# A helical minibinder against a Paracoccaceae phasin

The surface covered by the binder was a long, helical and largely hydrophobic face of a phasin domain-containing protein from Paracoccaceae, with aromatic and aliphatic side chains interspersed among polar ones. The starting design, a 63-residue minibinder, laid its first helix along this face. All structures were predicted, and changes in binding were estimated from them by computation rather than measured.

Target sequence: MVKKTETKTGMAGVFAVPDDIGLGMVNKMLRPQMAMAQAIIDQHIETLEFLKTRFERDREMLGVLSQTVDPVQAATLWSEFWQRSASDYAMESAKLSTSLQHVTEQAIKSATEESEAIAQAMTGKS

Starting binder sequence: SPEERRRRFFGRLAGQLIVGHATLYSGMILDVFGADNEDAREYARRTVESAVETARRVIRAAD

Predicted starting complex, target first:
């Protein structure tokens, strides 16, 4: 099978268009959009991991309270739980807002720089 | 009875936990997407309403 890899080869090779060149051009044209999509997906993963952790803490808190007989200790645990919960949500909100802003800014910057680089290469700048 | 009082107390705590968590989550959604975003506001409202309804069922089941 000389060729099916060589199917780009032999007699067929004379008539074949290299597919990797076409894919490379498409990837270059889509790279800013793909980077933006990957960053958005990563933010969703971060949010889901955060929510999973918060639900685990909720379940743990219910378990702790069901085994706590001292009302002073129960009140202290409850207060600390809500203080930590509110802090965690505030911190996560700030992270997500900042990350979305930075991702958007970096995607725009990267797309602009890539467009300029491509334009310079296409003009044969010397 | 002491057992009934403990069961009702735990049911109320679980209900408060459900609503409290939904409130914090809805606040995060509004912070991230903006309080003037109509879809985010509606999602946040429905999320809290659903949590309140669930909490009422949990509290009644503990009675």

Each candidate carried one substitution in the binder and was compared with the running best, initially the starting design.

## The core of the first helix

In the first candidate, His21 was changed to Val. The histidine had rested against target Arg54, Phe55 and Asp58 and formed hydrogen bonds to Asp58 and Tyr89. A large reduction in affinity was expected, and the variant could not be placed reliably on the target. Valine cannot form either bond, which probably deprived the helix of a polar anchor.

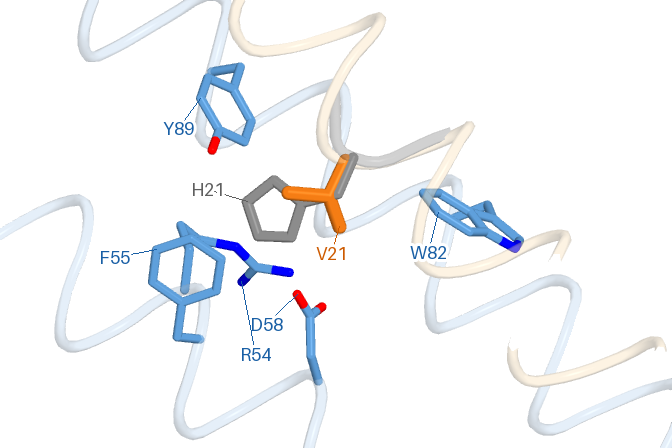
His21 to Val, overlaid on the earlier pose near target Arg54, Phe55, Asp58 and Tyr89, with the old side chain gray, the new one orange and target residues blue. Here and below, any dashes link polar atoms that lie close in one sampled model; the text counts only contacts that most of the models share.

Leu13, which touched target Leu65 and Trp78, was replaced by Val. This was expected to enhance affinity, and the candidate became the running best. Valine kept both partners, while the distant binder Phe33 gained contact with target Leu100. The shorter side chain may have let the helix settle more evenly.

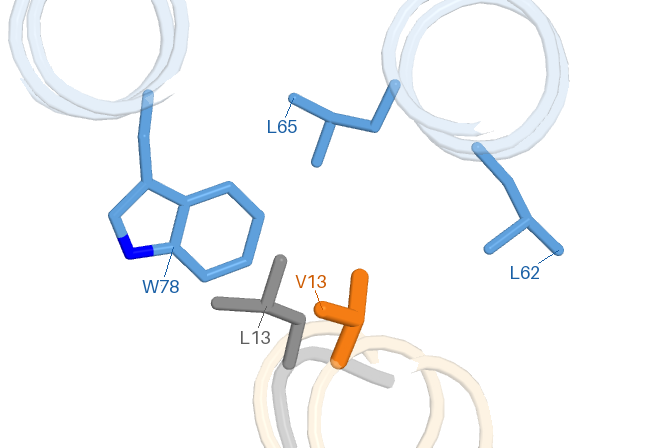
Leu13 to Val, beside target Leu62, Leu65 and Trp78.

The substitution Met28 to Trp altered a residue lying among target Tyr89, Glu92, Ser93 and Leu96. Predicted affinity fell sharply, and no dependable binding arrangement emerged. The rigid indole presumably could not fit a space to which flexible methionine had adapted.

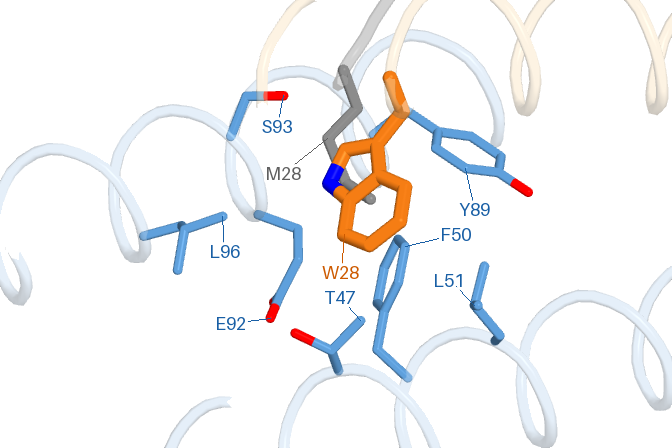
Met28 to Trp, with target Tyr89, Glu92, Ser93 and Leu96.

Leu24 contacted target Trp82, Ser85, Ala86 and Tyr89. Changing it to Lys was expected to reduce affinity. Lysine retained only Ala86 and Tyr89, suggesting that it covered the site less well while bringing in a charge with no evident partner.

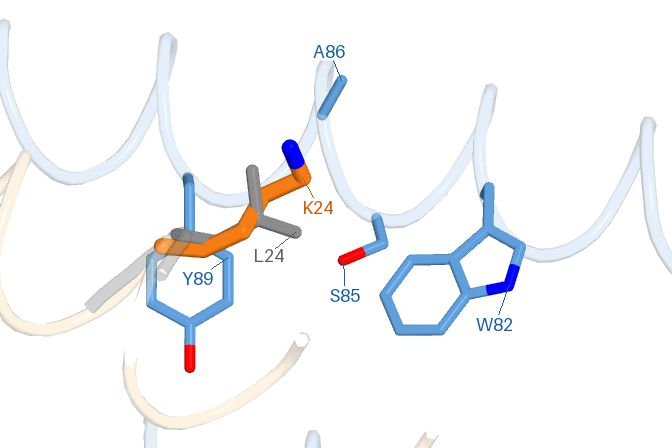
Leu24 to Lys, with target Trp82, Ser85, Ala86 and Tyr89.

Next came Leu17 to Phe, in a hydrophobic pocket formed by target Leu62, Trp78, Phe81 and Trp82. The candidate was expected to lose much affinity. Phenylalanine kept all these neighbours and also reached Asp58 and Met61, so the added contacts may have reflected crowding in a pocket already well filled.

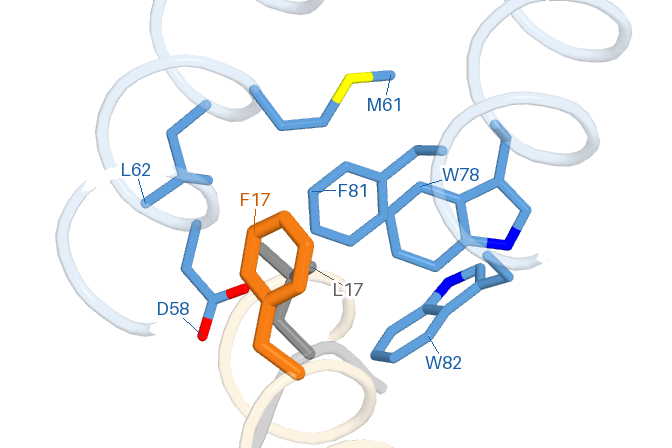
Leu17 to Phe, among target Asp58, Met61, Leu62, Trp78, Phe81 and Trp82.

## Along the flanks of the first helix

Tyr25, which lay against target Leu51 and Tyr89, was changed to Ser. Affinity was expected to decline. Serine touched Tyr89 but not Leu51, and a new contact between binder Val32 and target Leu96 apparently did not make up for the missing ring.

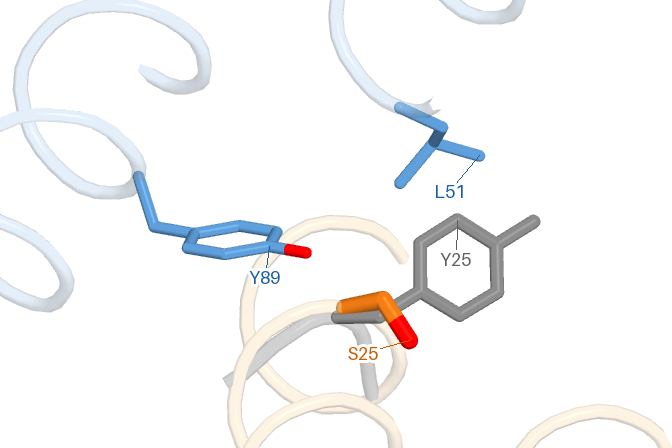
Tyr25 to Ser, beside target Leu51 and Tyr89.

In the running best, Asp31 only grazed target Ser93 and Ser97. Its replacement by Leu left the expected affinity essentially unchanged, and it was not retained. Leucine rested on Ser93, and binder Val32 again met target Leu96, but a small polar neighbour probably offered leucine little hydrophobic surface to bury.

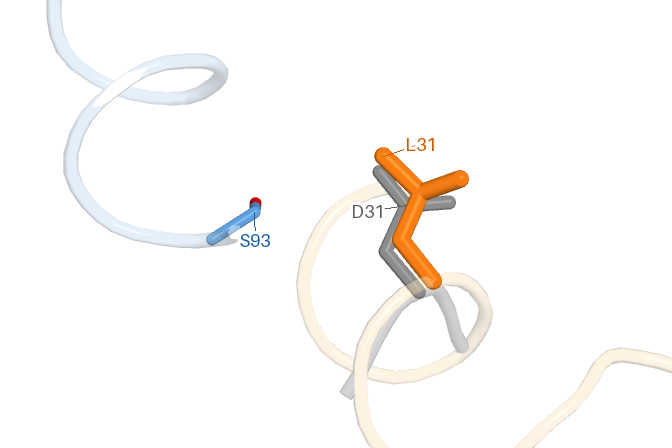
Asp31 to Leu, beside target Ser93.

Another candidate changed Tyr25 to His, again at the contact with target Leu51 and Tyr89. No appreciable change in affinity was expected, so tyrosine stayed. Histidine preserved both contacts; elsewhere, binder Val32 gained target Leu96 and binder Val13 lost target Leu65. Taken with serine, this suggested that a ring able to reach Leu51 mattered more than which ring it was.

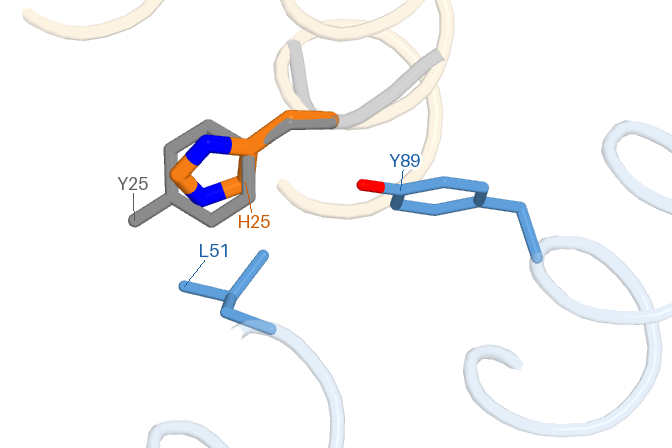
Tyr25 to His, beside target Leu51 and Tyr89.

Gly20, in marginal contact with target Trp82, was replaced by Tyr. The substitution was expected to reduce affinity severely, and the position of the binder became uncertain. Glycine probably allowed a close approach to the tryptophan that a large ring obstructed.

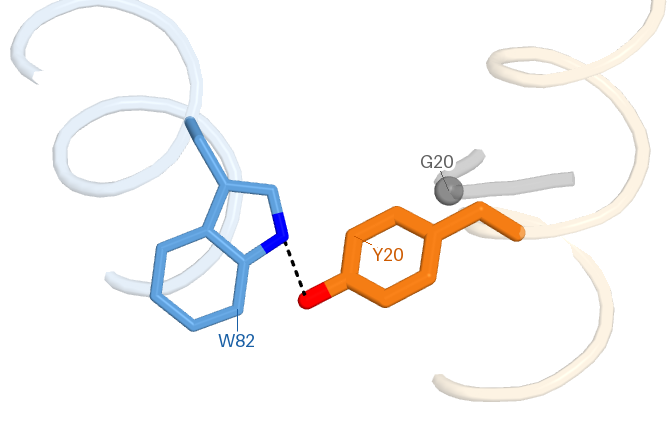
Gly20 to Tyr, beside target Trp82.

## The two ends of the first helix

Near the amino terminus, Phe10 touched target Leu65 and Ser66. Changing it to Met was expected to enhance affinity, and the substitution joined Val13 in the running best. Methionine kept both contacts and added Leu62, perhaps because its flexible chain followed the surface better. Binder Arg6 gained a hydrogen bond to the backbone of target Leu65 and a contact with Ser66, while binder Val32 reached target Leu96.

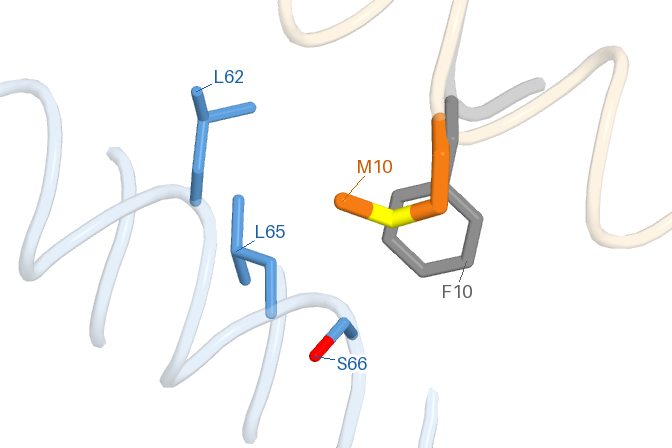
Phe10 to Met, with target Leu62, Leu65 and Ser66.

At the opposite end, Phe33, which rested on target Leu100, was changed to Tyr. Higher affinity was expected, making this candidate the running best. Tyrosine touched target Ile21 as well as Leu100. Binder His21 and Tyr25 now contacted target Phe15, and binder Tyr43 formed a hydrogen bond to the backbone of target Ala16. The benefit may therefore have come from engaging the target's amino-terminal loop, although the contacts did not show how the added hydroxyl brought this about.

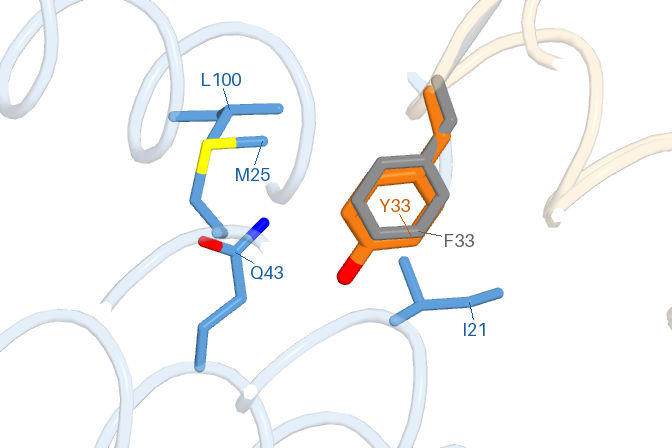
Phe33 to Tyr, with the old binder overlaid on the new pose near target Ile21, Met25, Gln43 and Leu100.

## The central face and the second helix

Met28, still bordered by target Tyr89, Glu92, Ser93 and Leu96, was replaced by Tyr. A steep drop in affinity was expected. Tyrosine formed a hydrogen bond to target Thr47 but lost Leu96, and the binder shifted, giving up contacts from its His21 and Tyr25 to target Phe15 and from its Tyr33 to target Ile21. Like tryptophan, the ring seemed too bulky for the original arrangement.

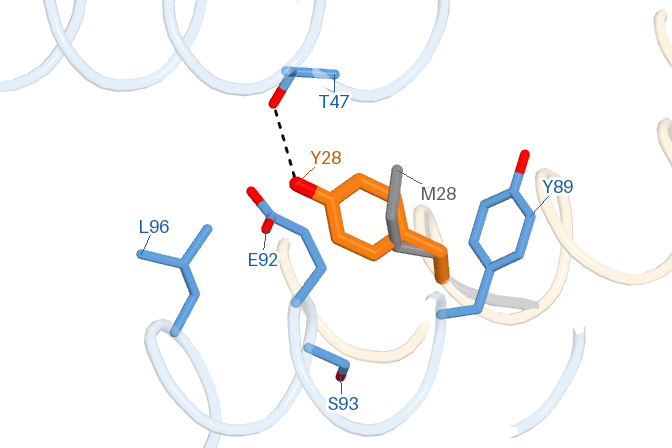
Met28 to Tyr, with the old binder overlaid on the new pose near target Thr47, Tyr89, Glu92, Ser93 and Leu96.

The substitution Leu24 to Phe revisited the site lined by target Trp82, Ser85, Ala86 and Tyr89. It was expected to reduce affinity greatly, and no trustworthy placement was found. Since phenylalanine is also hydrophobic, its size and shape were the likely obstacles.

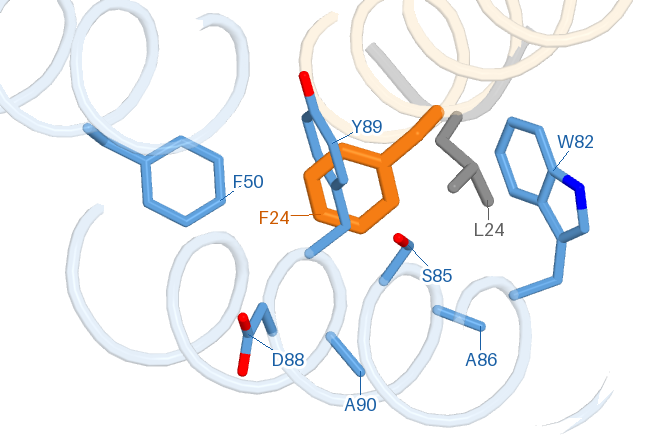
Leu24 to Phe, overlaid on the earlier pose near target Trp82, Ser85, Ala86 and Tyr89.

On the binder's second helix, Thr47 touched target Val14 and was changed to Lys. Expected affinity held about level, and threonine was kept. Lysine found no consistent partner, binder His21 and Tyr25 lost target Phe15, and His21 no longer packed against target Tyr89. These particular contacts thus appeared dispensable.

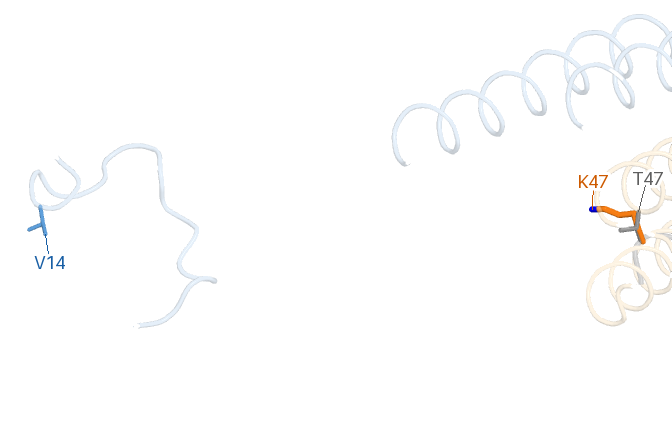
Binder Thr47 to Lys, near target Val14.

Leu24 to Glu altered the same residue that met target Trp82, Ser85, Ala86 and Tyr89. The expected affinity was comparable, and the running best stood. Glutamate packed against Trp82, Ser85 and Tyr89 and formed hydrogen bonds to Ser85 and the Ala86 backbone, although binder His21, Tyr25 and Tyr33 lost their contacts with target Phe15 or Ile21. Unlike lysine, it kept Trp82 and found polar partners, which plausibly offset the cost of burying a charge.

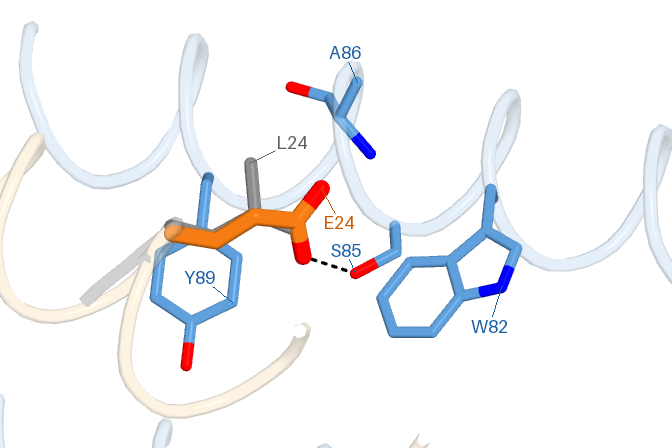
Leu24 to Glu, with target Trp82, Ser85, Ala86 and Tyr89.

Leu17 was changed to Tyr within the pocket of target Leu62, Trp78, Phe81 and Trp82. The substitution was expected to reduce affinity substantially. Tyrosine formed a hydrogen bond to Asp58 but lost Leu62 and Trp78. Binder Gln16 traded packing on target Trp78 for a hydrogen bond, while binder Met10 lost target Leu62 and binder His21 lost target Phe15. As with phenylalanine, an aromatic ring apparently fitted poorly.

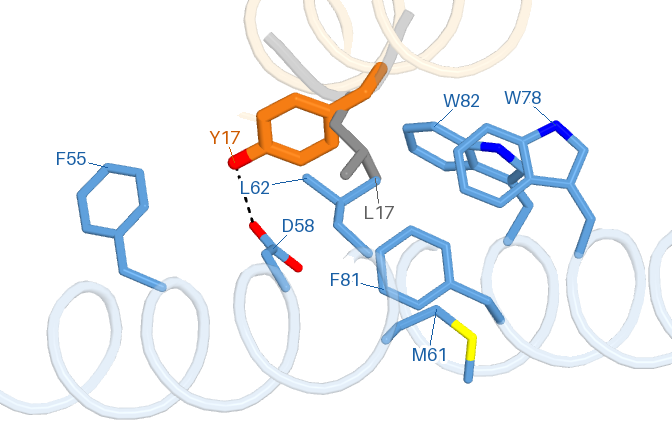
Leu17 to Tyr, among target Asp58, Leu62, Trp78, Phe81 and Trp82.

Met28 to Trp was then examined in the updated running best, where methionine still touched target Tyr89, Glu92, Ser93 and Leu96. Once more, far lower affinity was expected. Tryptophan exchanged Glu92 for target Thr47 and the binder moved, separating its His21 and Tyr25 from target Phe15 and its Val32 from target Ser93. The intervening substitutions had seemingly made no room for a ring.

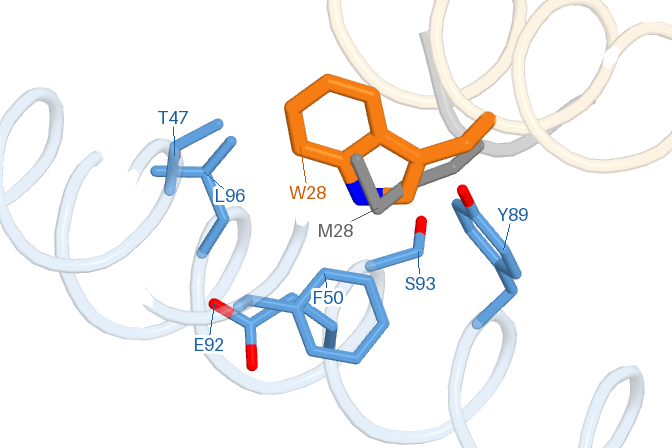
Met28 to Trp, with target Thr47, Tyr89, Glu92, Ser93 and Leu96.

His21 to Leu replaced a residue that contacted target Phe15, Arg54, Phe55 and Tyr89, with hydrogen bonds to Asp58 and Tyr89. The expected loss of affinity was large, and the complex could not be modelled with confidence. Leucine is closer to histidine in size than valine is, which pointed to the polar ring, rather than bulk alone, as the important feature.

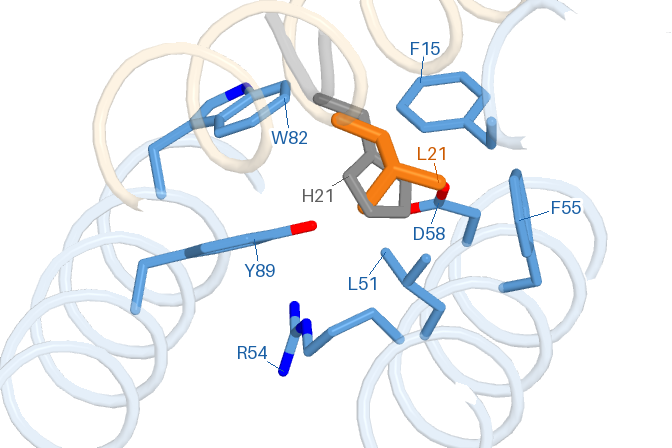
His21 to Leu, overlaid on the earlier pose near target Phe15, Arg54, Phe55, Asp58 and Tyr89.

## The interface as a whole

The best design combined Phe10 to Met, Leu13 to Val and Phe33 to Tyr. Its interface was predicted with confidence, and it was expected to have much higher affinity than the starting design.

Final binder sequence: SPEERRRRFMGRVAGQLIVGHATLYSGMILDVYGADNEDAREYARRTVESAVETARRVIRAAD

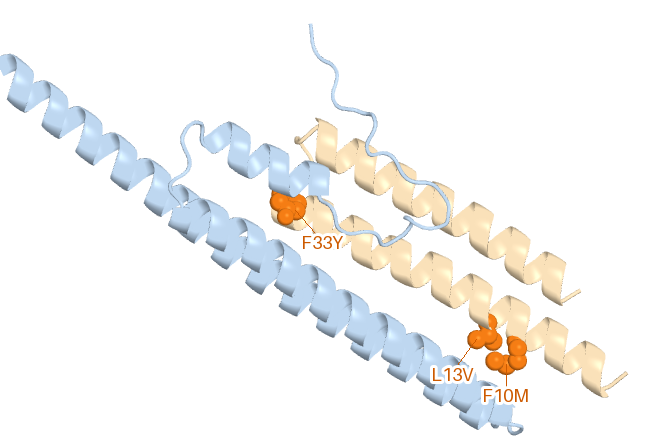
The final complex, with the target pale blue, the binder pale orange and side chains differing from the start as orange spheres.

The predictions favored a binder helix with a closely fitted centre: His21 to bond with target Asp58 and Tyr89, Leu17 in the pocket beside target Trp78 and Trp82, Gly20 to leave clearance, and flexible Met28 against target Tyr89 and Leu96. Binder position 24 accepted leucine or a hydrogen-bonding glutamate, and position 25 a ring reaching target Leu51. Toward the ends, they favored binder Met10 and compact Val13 near target Leu65, and binder Tyr33 between target Ile21 and Leu100. Binder positions 31 and 47 tolerated the changes tried.

The predictions disfavored aromatic rings at binder positions 17, 20, 24 and 28, aliphatic replacements for His21, lysine at 24 and serine at 25. Added contacts or hydrogen bonds did not compensate for a side chain that appeared too large for its site.